Student: How does an antibody grip a site where small alanines and a glycine lie among aromatic rings, arginines and acids? The target is a bacterial Ada DNA repair metal-binding domain.

Target: MEWQQSDAARWQAIVARDRGADGAFWYGVVTTGIYCRPHCPSRPRRENVRFFATPEAAQAAGMRPCRRCRPEREHDPCLTPA

Starting Fv: VH: EVQLQESGPSLVKPSQTLSLTCSVTGDSITDISLSWIRKFPGNKLEYMGYISYDGSVKYHPSLKSRISITRDTSKNQYYLQLNSVTTEDTATYYCASGIRFVWGAGTTVTVSS VL: DIVLTQSPATLSVTPGDSVSLSCRASQSVYDNLHWYQQKSHESPRLLIKYASERMSGIPSRFSGSGSGTDFTLSINSVETEDFGMYFCQQGWEYPTTFGGGTKLEIK

Backbone model:
């Protein structure tokens, strides 16, 4: 709920690697051009993070899907809790 | 730097298929995704769809029954096909790379009898 | 789909004037809003990405501000090479959408 209403809440979900945010948003890292699920193991810097409502929006912006969390797929291959 | 150039016929008859090519040149042109955008008379822009670096595609829902975006990575060329065109498909067509923030110069296509 | 409304449709100015171009979104796009310039017979050129991030090589007289639904592109002291079309684009949700444009023309 909070992650759907502000970027600050989305960032907190990324810091916490909150699996409950999966499917609510995606984030892109502008320095790498890679987009991820909120709970991805990566540790981006906030200033490089941008948010997207859908994987398709991130891909339309030219972002590539992360190989670790496979945000383009329906199933999350990263099954182990952080 | 990356450069994009659209090419194809400037006139297409109604009910036919519009076919365009986007040629990509420059250094560091591996692993790009490519979008097609069109600008109608009156300056309205419409995002048509993209082909991702892995060849997967996503189309605008209003076009999904008529559009095809493909590529030939050995030639660094990307293709747009739009089937069953009408005069309402008259527009300037652009290819663009989102991550490179580069657009082609565009090619104007008129659909008329 | 998210609708972007640009105003004014045409802005007639003298070189040296300072201007503001508006883009309003039908729903929040947060900061995922971009500004392009297109001059006659040229490719669209990205000026500002993510509301306020000026692209490398873009003169400092261009600046972007806003978030949510209301965005502004400002040009301080318009120069003759600045005349042309300006479009906003949202990248928050698919399909990505564009505004109707503002034509900046010489008075």
């Amino acid at each position: 709920m909070e992650w759907q209403q502000s970027d600050a809440a989305r960032w907190q979900a990324i810091v916490a690697r909150d699996r409950g945010a999966d499917g609510a948003f995606w984030y892109g890292v502008v320095t790498t051009g890679i987009y991820c699920r909120p709970h991805c193991p990566s540790r981006p810097r906030r200033e490089n993070v941008r948010f997207f409502a859908t994987p398709e929006a991130a891909q339309a912006a030219g972002m590539r899907p992360c190989r670790r969390c496979r945000p383009e797929r329906e199933h999350d291959p990263c099954l182990t809790p952080a | 730097e990356v450069q994009l150039q659209e090419s194809g016929p400037s006139l297409v008859k109604p009910s036919q298929t519009l076919s365009l090519t986007c040629s990509v040149t420059g250094d560091s042109i591996t692993d790009i995704s490519l979008s097609w955008i069109r600008k109608f008379p009156g300056n309205k822009l419409e995002y048509m769809g993209y082909i991702s670096y892995d060849g997967s595609v996503k189309y605008h829902p209003s076009l999904k029954s008529r559009i095809s975006i493909t590529r030939d990575t050995s030639k660094n060329q990307y293709y747009l096909q739009l089937n069953s065109v009408t005069t309402e498909d008259t527009a300037t067509y652009y290819c663009a790379s989102g991550i490179r923030f580069v657009w082609g110069a565009g090619t104007t296509v008129t659909v008329s009898s | 789909d998210i609708v972007l409304t640009q105003s004014p449709a045409t802005l007639s100015v003298t070189p040296g004037d300072s201007v503001s171009l508006s883009c309003r979104a039908s729903q929040s796009v947060y900061d995922n809003l971009h500004w392009y310039q297109q001059k006659s017979h040229e490719s669209p050129r990205l000026l500002i990405k993510y509301a306020s991030e000026r692209m490398s090589g873009i003169p400092s007289r261009f600046s972007g501000s806003g978030s949510g639904t209301d965005f502004t592109l400002s040009i301080n002291s318009v120069e003759t090479e600045d005349f042309g079309m300006y479009f906003c684009q949202q990248g928050w949700e698919y399909p990505t959408t564009f505004g109707g444009g503002t034509k900046l023309e010489i008075k």

Tutor: It has to match both shape and charge. The structures and outcomes here all come from prediction, with nothing measured at the bench. Numbering is sequential along each chain; binder residues carry VH or VL, and unlabelled ones are the target's.

Student: In CDR-H1, VH S33 grazes Q59 and G62; in CDR-H2, VH Y50 lies against E56, Q59 and A60, hydrogen-bonding to Q59. Is VH S33Y + VH Y50N a stronger or weaker candidate?

Tutor: Far weaker, by prediction. No reliable binding arrangement emerges. Crowding at VH 33 or the missing ring could be responsible.

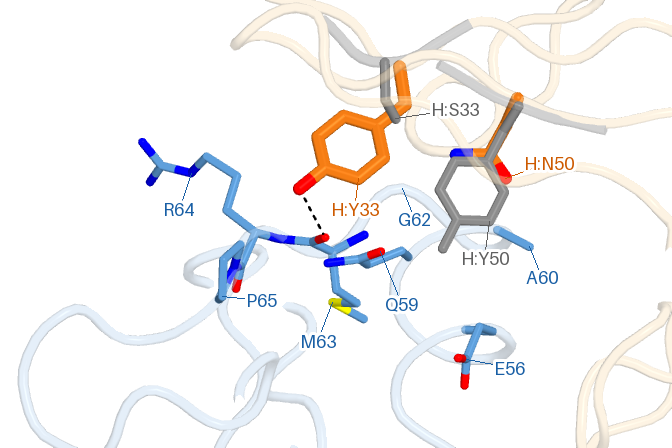
VH S33Y + VH Y50N near E56, Q59, A60 and G62, with old side chains gray, new ones orange and target residues blue. Here and below, any dashes link polar atoms that lie close in one sampled model; some don't hold up in repeat predictions, and the text doesn't count them.

Student: VH G98 in CDR-H3 skims A60, A61 and G62. VL W92 in CDR-L3 contacts R10, F51, F52 and A53. Gain, loss or no change from VH G98A + VL W92Y?

Tutor: A predicted gain, making this the parent sequence. The added methyl meets A61, while tyrosine hydrogen-bonds to R10 and keeps the other contacts, including a backbone bond to A53. Either swap may help, although VH D31 loses its salt bridge to R64.

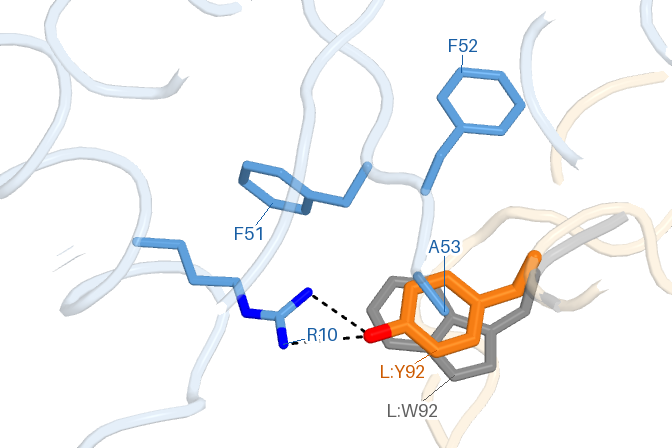
VL W92Y beside R10, F51, F52 and A53.

Student: VH S52 brushes Q59, and VH A98 rests on A61. Should I expect VH S52E + VH A98S to boost binding?

Tutor: No, expect a decline, despite new hydrogen bonds from glutamate to Q59 and serine to the A60 backbone. Perhaps these don't repay the cost of shedding water.

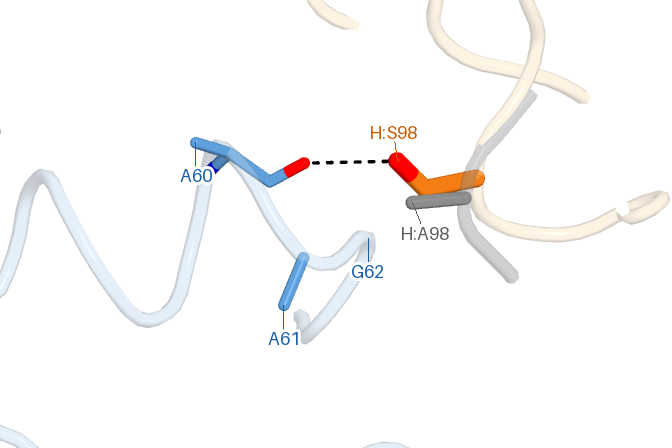
VH A98S beside A60, A61 and G62.

Student: VH I99 covers G62, and VL Y92 bonds to R10 beside F51. Would you call VH I99Y + VL Y92I stronger or weaker?

Tutor: Much weaker, as modelled. The new tyrosine reaches G33 and the V30 backbone, but isoleucine gives up R10 and F51, which may matter more.

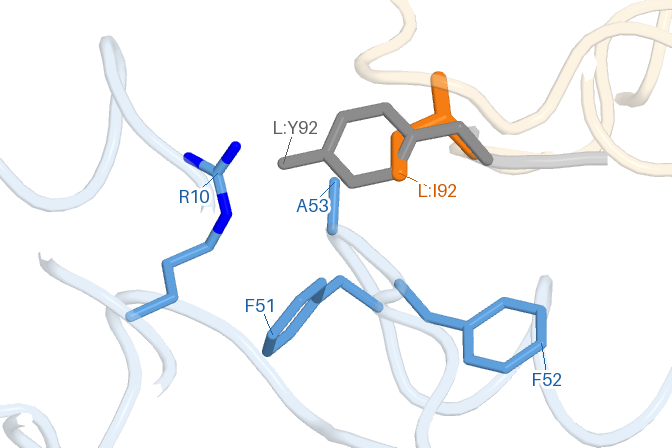
VL Y92I beside R10, F51, F52 and A53.

Student: VL Y30 in CDR-L1 touches Q5, S6, D7, R10 and F51; VL Y50 in CDR-L2 touches V30 and R50. Would binding suffer with VL Y30D + VL Y50H?

Tutor: Yes, predicted binding suffers badly. Aspartate pairs with R10 but approaches the like-charged D7, and histidine keeps R50 while losing V30. Either could hurt.

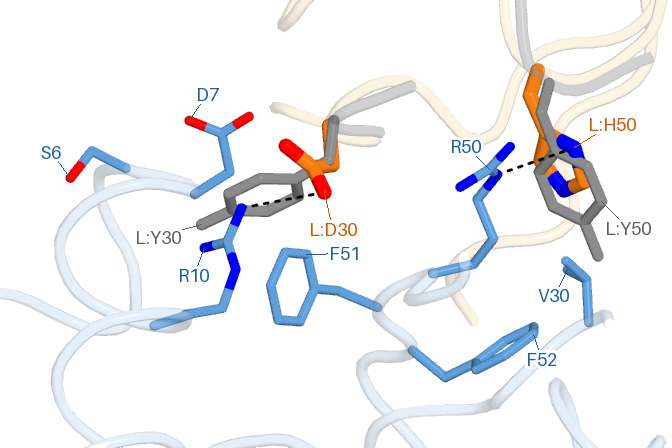
VL Y30D + VL Y50H near D7, R10, V30 and R50.

Student: VL Y30 also hydrogen-bonds to R10, and VL G91 barely reaches F52 and A57. Is VL Y30R + VL G91R predicted to be the better binder?

Tutor: No, predicted worse. VL R30 pairs with D7 but sits near R10, and VL R91 adds little contact. With opposite charges adjacent on the target, either charge at VL 30 probably meets some repulsion.

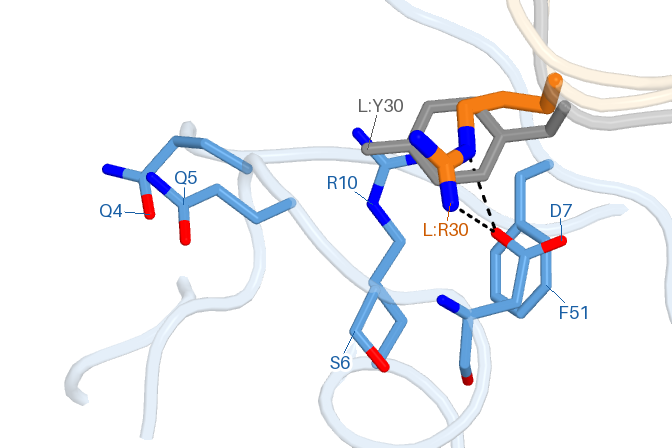
VL Y30R near D7, R10 and F51.

Student: VH D31 has a backbone hydrogen bond with R64, and VH S56 grazes Q59. Is VH D31T + VH S56K a stronger or weaker candidate?

Tutor: Neither; it seems equivalent in the prediction. Threonine keeps the backbone bond, and lysine finds no lasting partner, so neither side chain appears important.

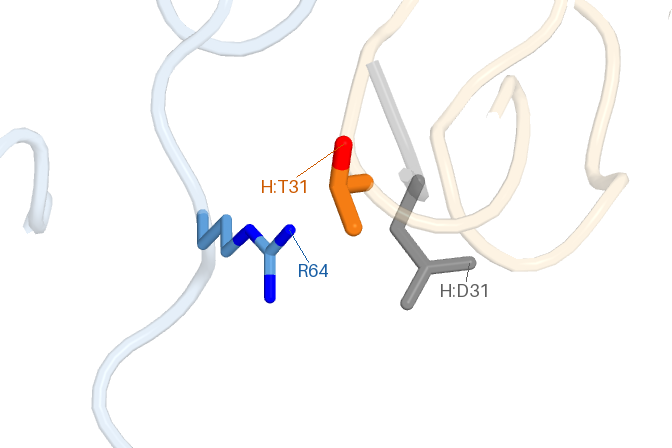
VH D31T beside R64.

Student: With VH D31 at R64 and VH S52 just reaching Q59, is VH D31E + VH S52P a gain, a loss or no change?

Tutor: No predicted change. Proline leaves Q59, and glutamate restores a salt bridge to R64, possibly too exposed to add much.

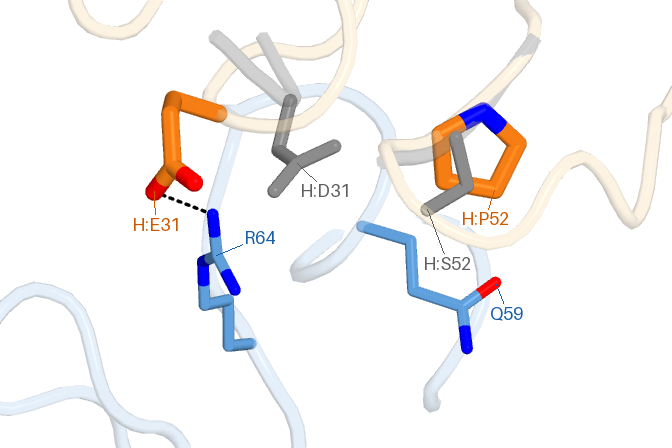
VH D31E + VH S52P near Q59 and R64.

Student: VH Y50 bonds to Q59 and contacts A60; VL Y94 lies along E56, A57 and A60. Should VH Y50F + VL Y94N boost binding?

Tutor: No, a decline is expected. Phenylalanine keeps the packing without the hydrogen bond, and asparagine loses A60. Both plausibly loosen the hold on this helix.

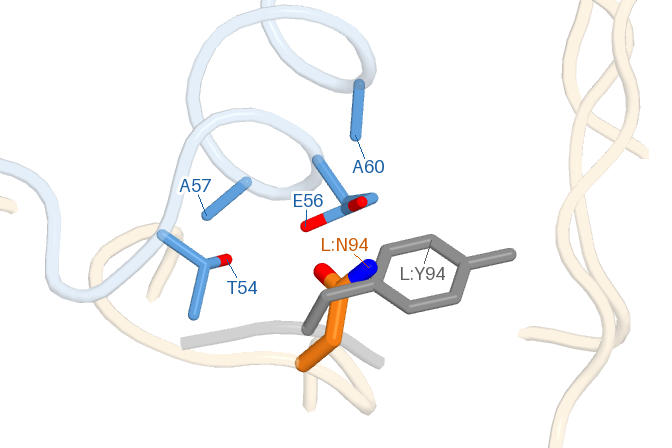
VL Y94N beside E56, A57 and A60.

Student: VL Y30 spans Q5, S6, D7, R10 and F51, and VL Y50 covers V30 and R50. Is VL Y30S + VL Y50D stronger or weaker?

Tutor: Neither; it is computed to be comparable. Serine hydrogen-bonds to D7. Aspartate forms a salt bridge with R50 while VL E53 loses its own, perhaps an even trade.

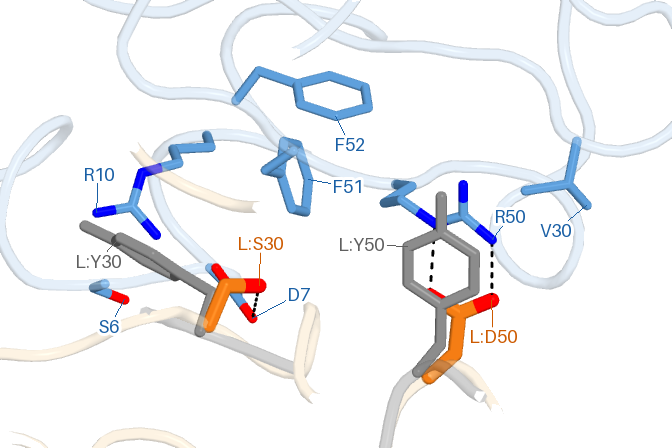
VL Y30S + VL Y50D near D7, R10, V30 and R50.

Student: VH I99 sits on G62, and VL Y50 on V30 and R50. Would binding suffer with VH I99S + VL Y50E?

Tutor: Yes, according to the prediction. Glutamate pairs with R50 but loses V30. Serine still touches G62, though it may offer too little nonpolar surface.

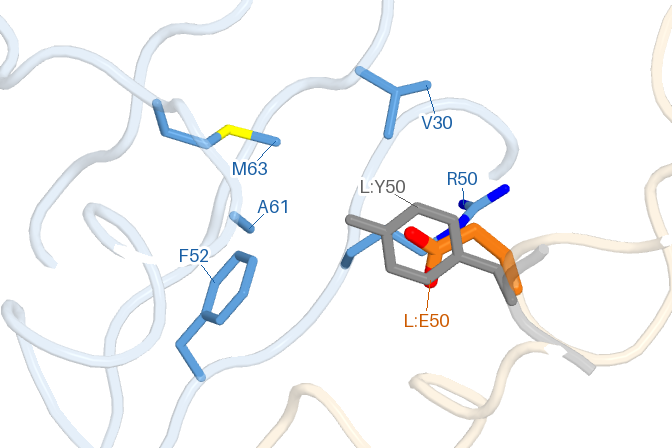
VL Y50E near V30 and R50.

Student: Again VH S52 skims Q59 and VH I99 covers G62. Is VH S52F + VH I99R predicted to bind better?

Tutor: No, predicted far worse. Phenylalanine presses on Q59, arginine approaches R64, and the antibody shifts, separating VH Y50 from Q59. Crowding and repulsion are both plausible.

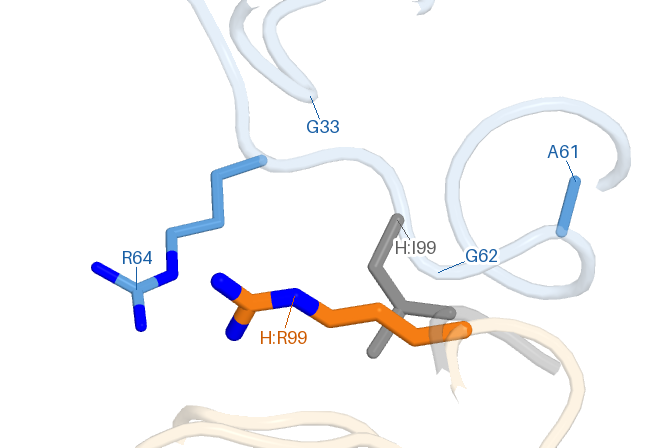
VH I99R near A61, G62 and R64.

Student: VH Y53 leans on R64, and VL N32 hydrogen-bonds to the F51 backbone. Is VH Y53M + VL N32Q a stronger or weaker candidate?

Tutor: Much weaker, the model suggests. Methionine hardly reaches R64. Glutamine keeps the bond and adds F52, but the antibody moves, perhaps pushed by that longer side chain.

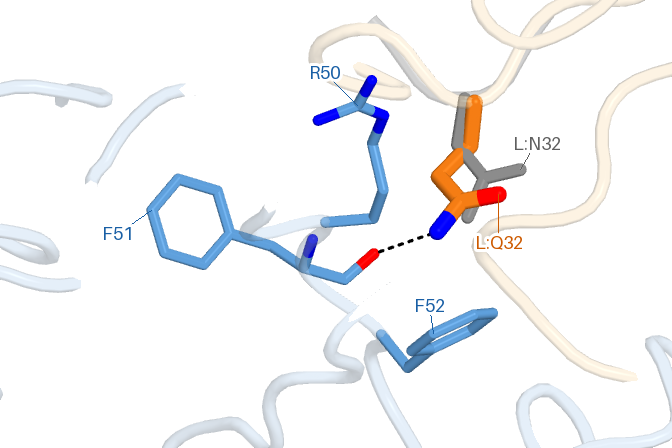
VL N32Q beside R50, F51 and F52.

Student: VH S33 brushes Q59 and G62, and VH Y53 meets R64. Gain, loss or no change from VH S33T + VH Y53G?

Tutor: No computed change. Threonine stays in light contact, and glycine lets go of R64. That ring looks dispensable, pointing suspicion at VL N32Q in the previous mutant.

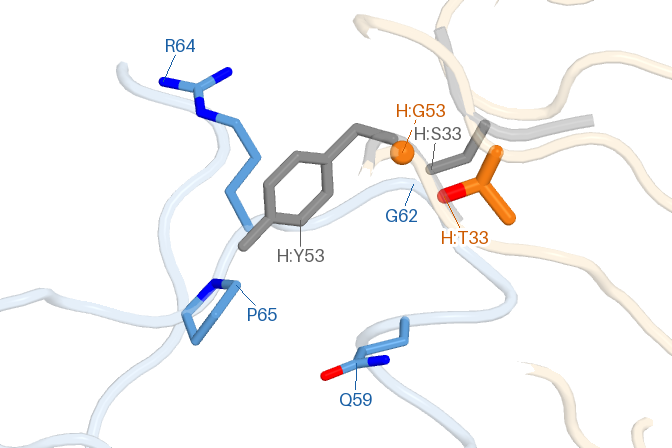
VH S33T + VH Y53G near Q59, G62 and R64.

Student: From the same light touch at VH S33, and VL Y50 against V30 and R50, should VH S33V + VL Y50H boost binding?

Tutor: No, expect a steep decline. Valine contacts G62 while VH I99 loses it, and histidine bonds to R50 but misses V30. Both mutants with this histidine fare badly, though it is never tried alone.

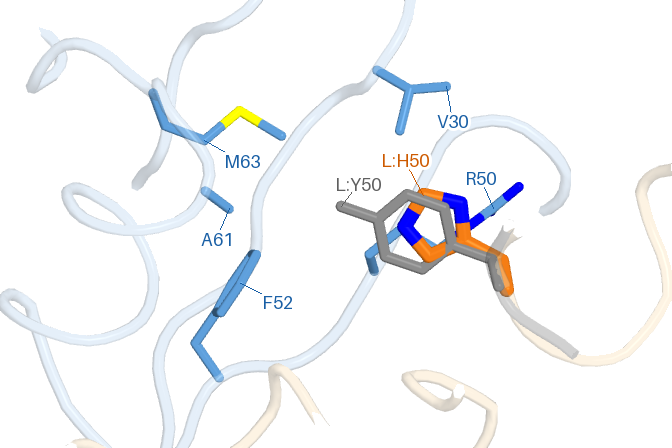
VL Y50H near V30 and R50.

Student: VL Y30 has its broad contact around D7 and R10, and VL E93 grazes A53 and A57. Is VL Y30S + VL E93D stronger or weaker?

Tutor: Stronger, by prediction, and it becomes the parent sequence. Serine bonds to D7, and the shorter aspartate settles against A53. A neutral donor may suit the D7 and R10 pair, but serine brought no net gain alongside VL Y50D, so neither swap earns sole credit.

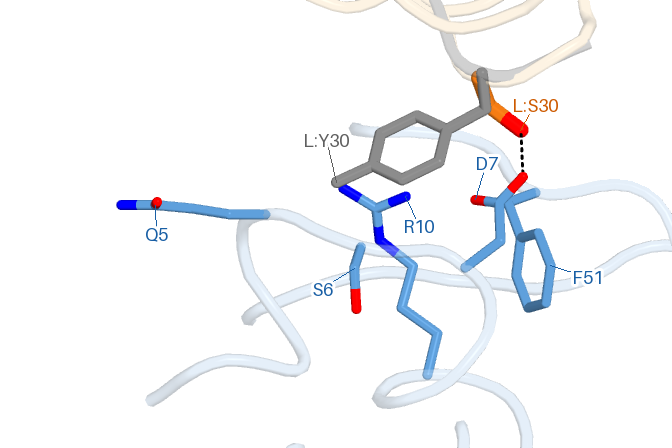
VL Y30S near D7, R10 and F51.

Student: Which design is best overall?

Tutor: That one, carrying VH G98A + VL Y30S + VL W92Y + VL E93D. Its interface is confidently modelled, and it is predicted to bind far better than the start.

Final Fv: VH: EVQLQESGPSLVKPSQTLSLTCSVTGDSITDISLSWIRKFPGNKLEYMGYISYDGSVKYHPSLKSRISITRDTSKNQYYLQLNSVTTEDTATYYCASAIRFVWGAGTTVTVSS VL: DIVLTQSPATLSVTPGDSVSLSCRASQSVSDNLHWYQQKSHESPRLLIKYASERMSGIPSRFSGSGSGTDFTLSINSVETEDFGMYFCQQGYDYPTTFGGGTKLEIK

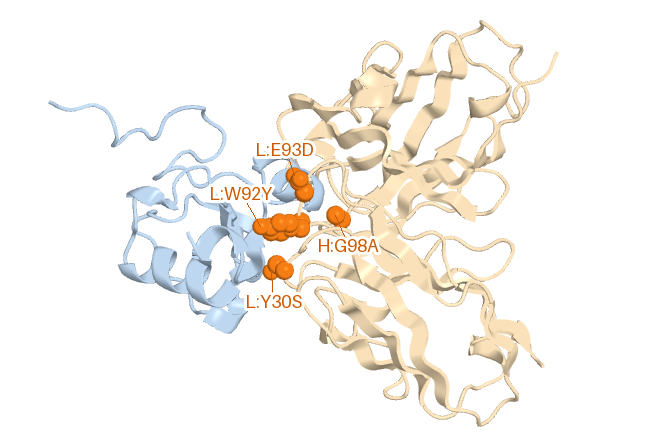
The final complex, with the target pale blue, the binder pale orange and changed side chains as orange spheres.

Student: So what does this target want?

Tutor: The predictions favor tyrosines at VL 92 for R10 and F51 to A53, and at VH 50 and VL 94 for the helix from E56 to A60. They favor alanine at VH 98 against A61, isoleucine at VH 99 over G62, and asparagine at VL 32 for the F51 backbone. The best design also has serine at VL 30, aspartate at VL 93 and tyrosine at VL 50, while VH 31, 53 and 56 seem tolerant.

Since the swaps come in pairs, the cautions are inferences: avoid bulk at VH 33 and 52, charge at VL 30, histidine at VL 50 and positive charge near R64. An extra salt bridge is no assurance of better predicted binding.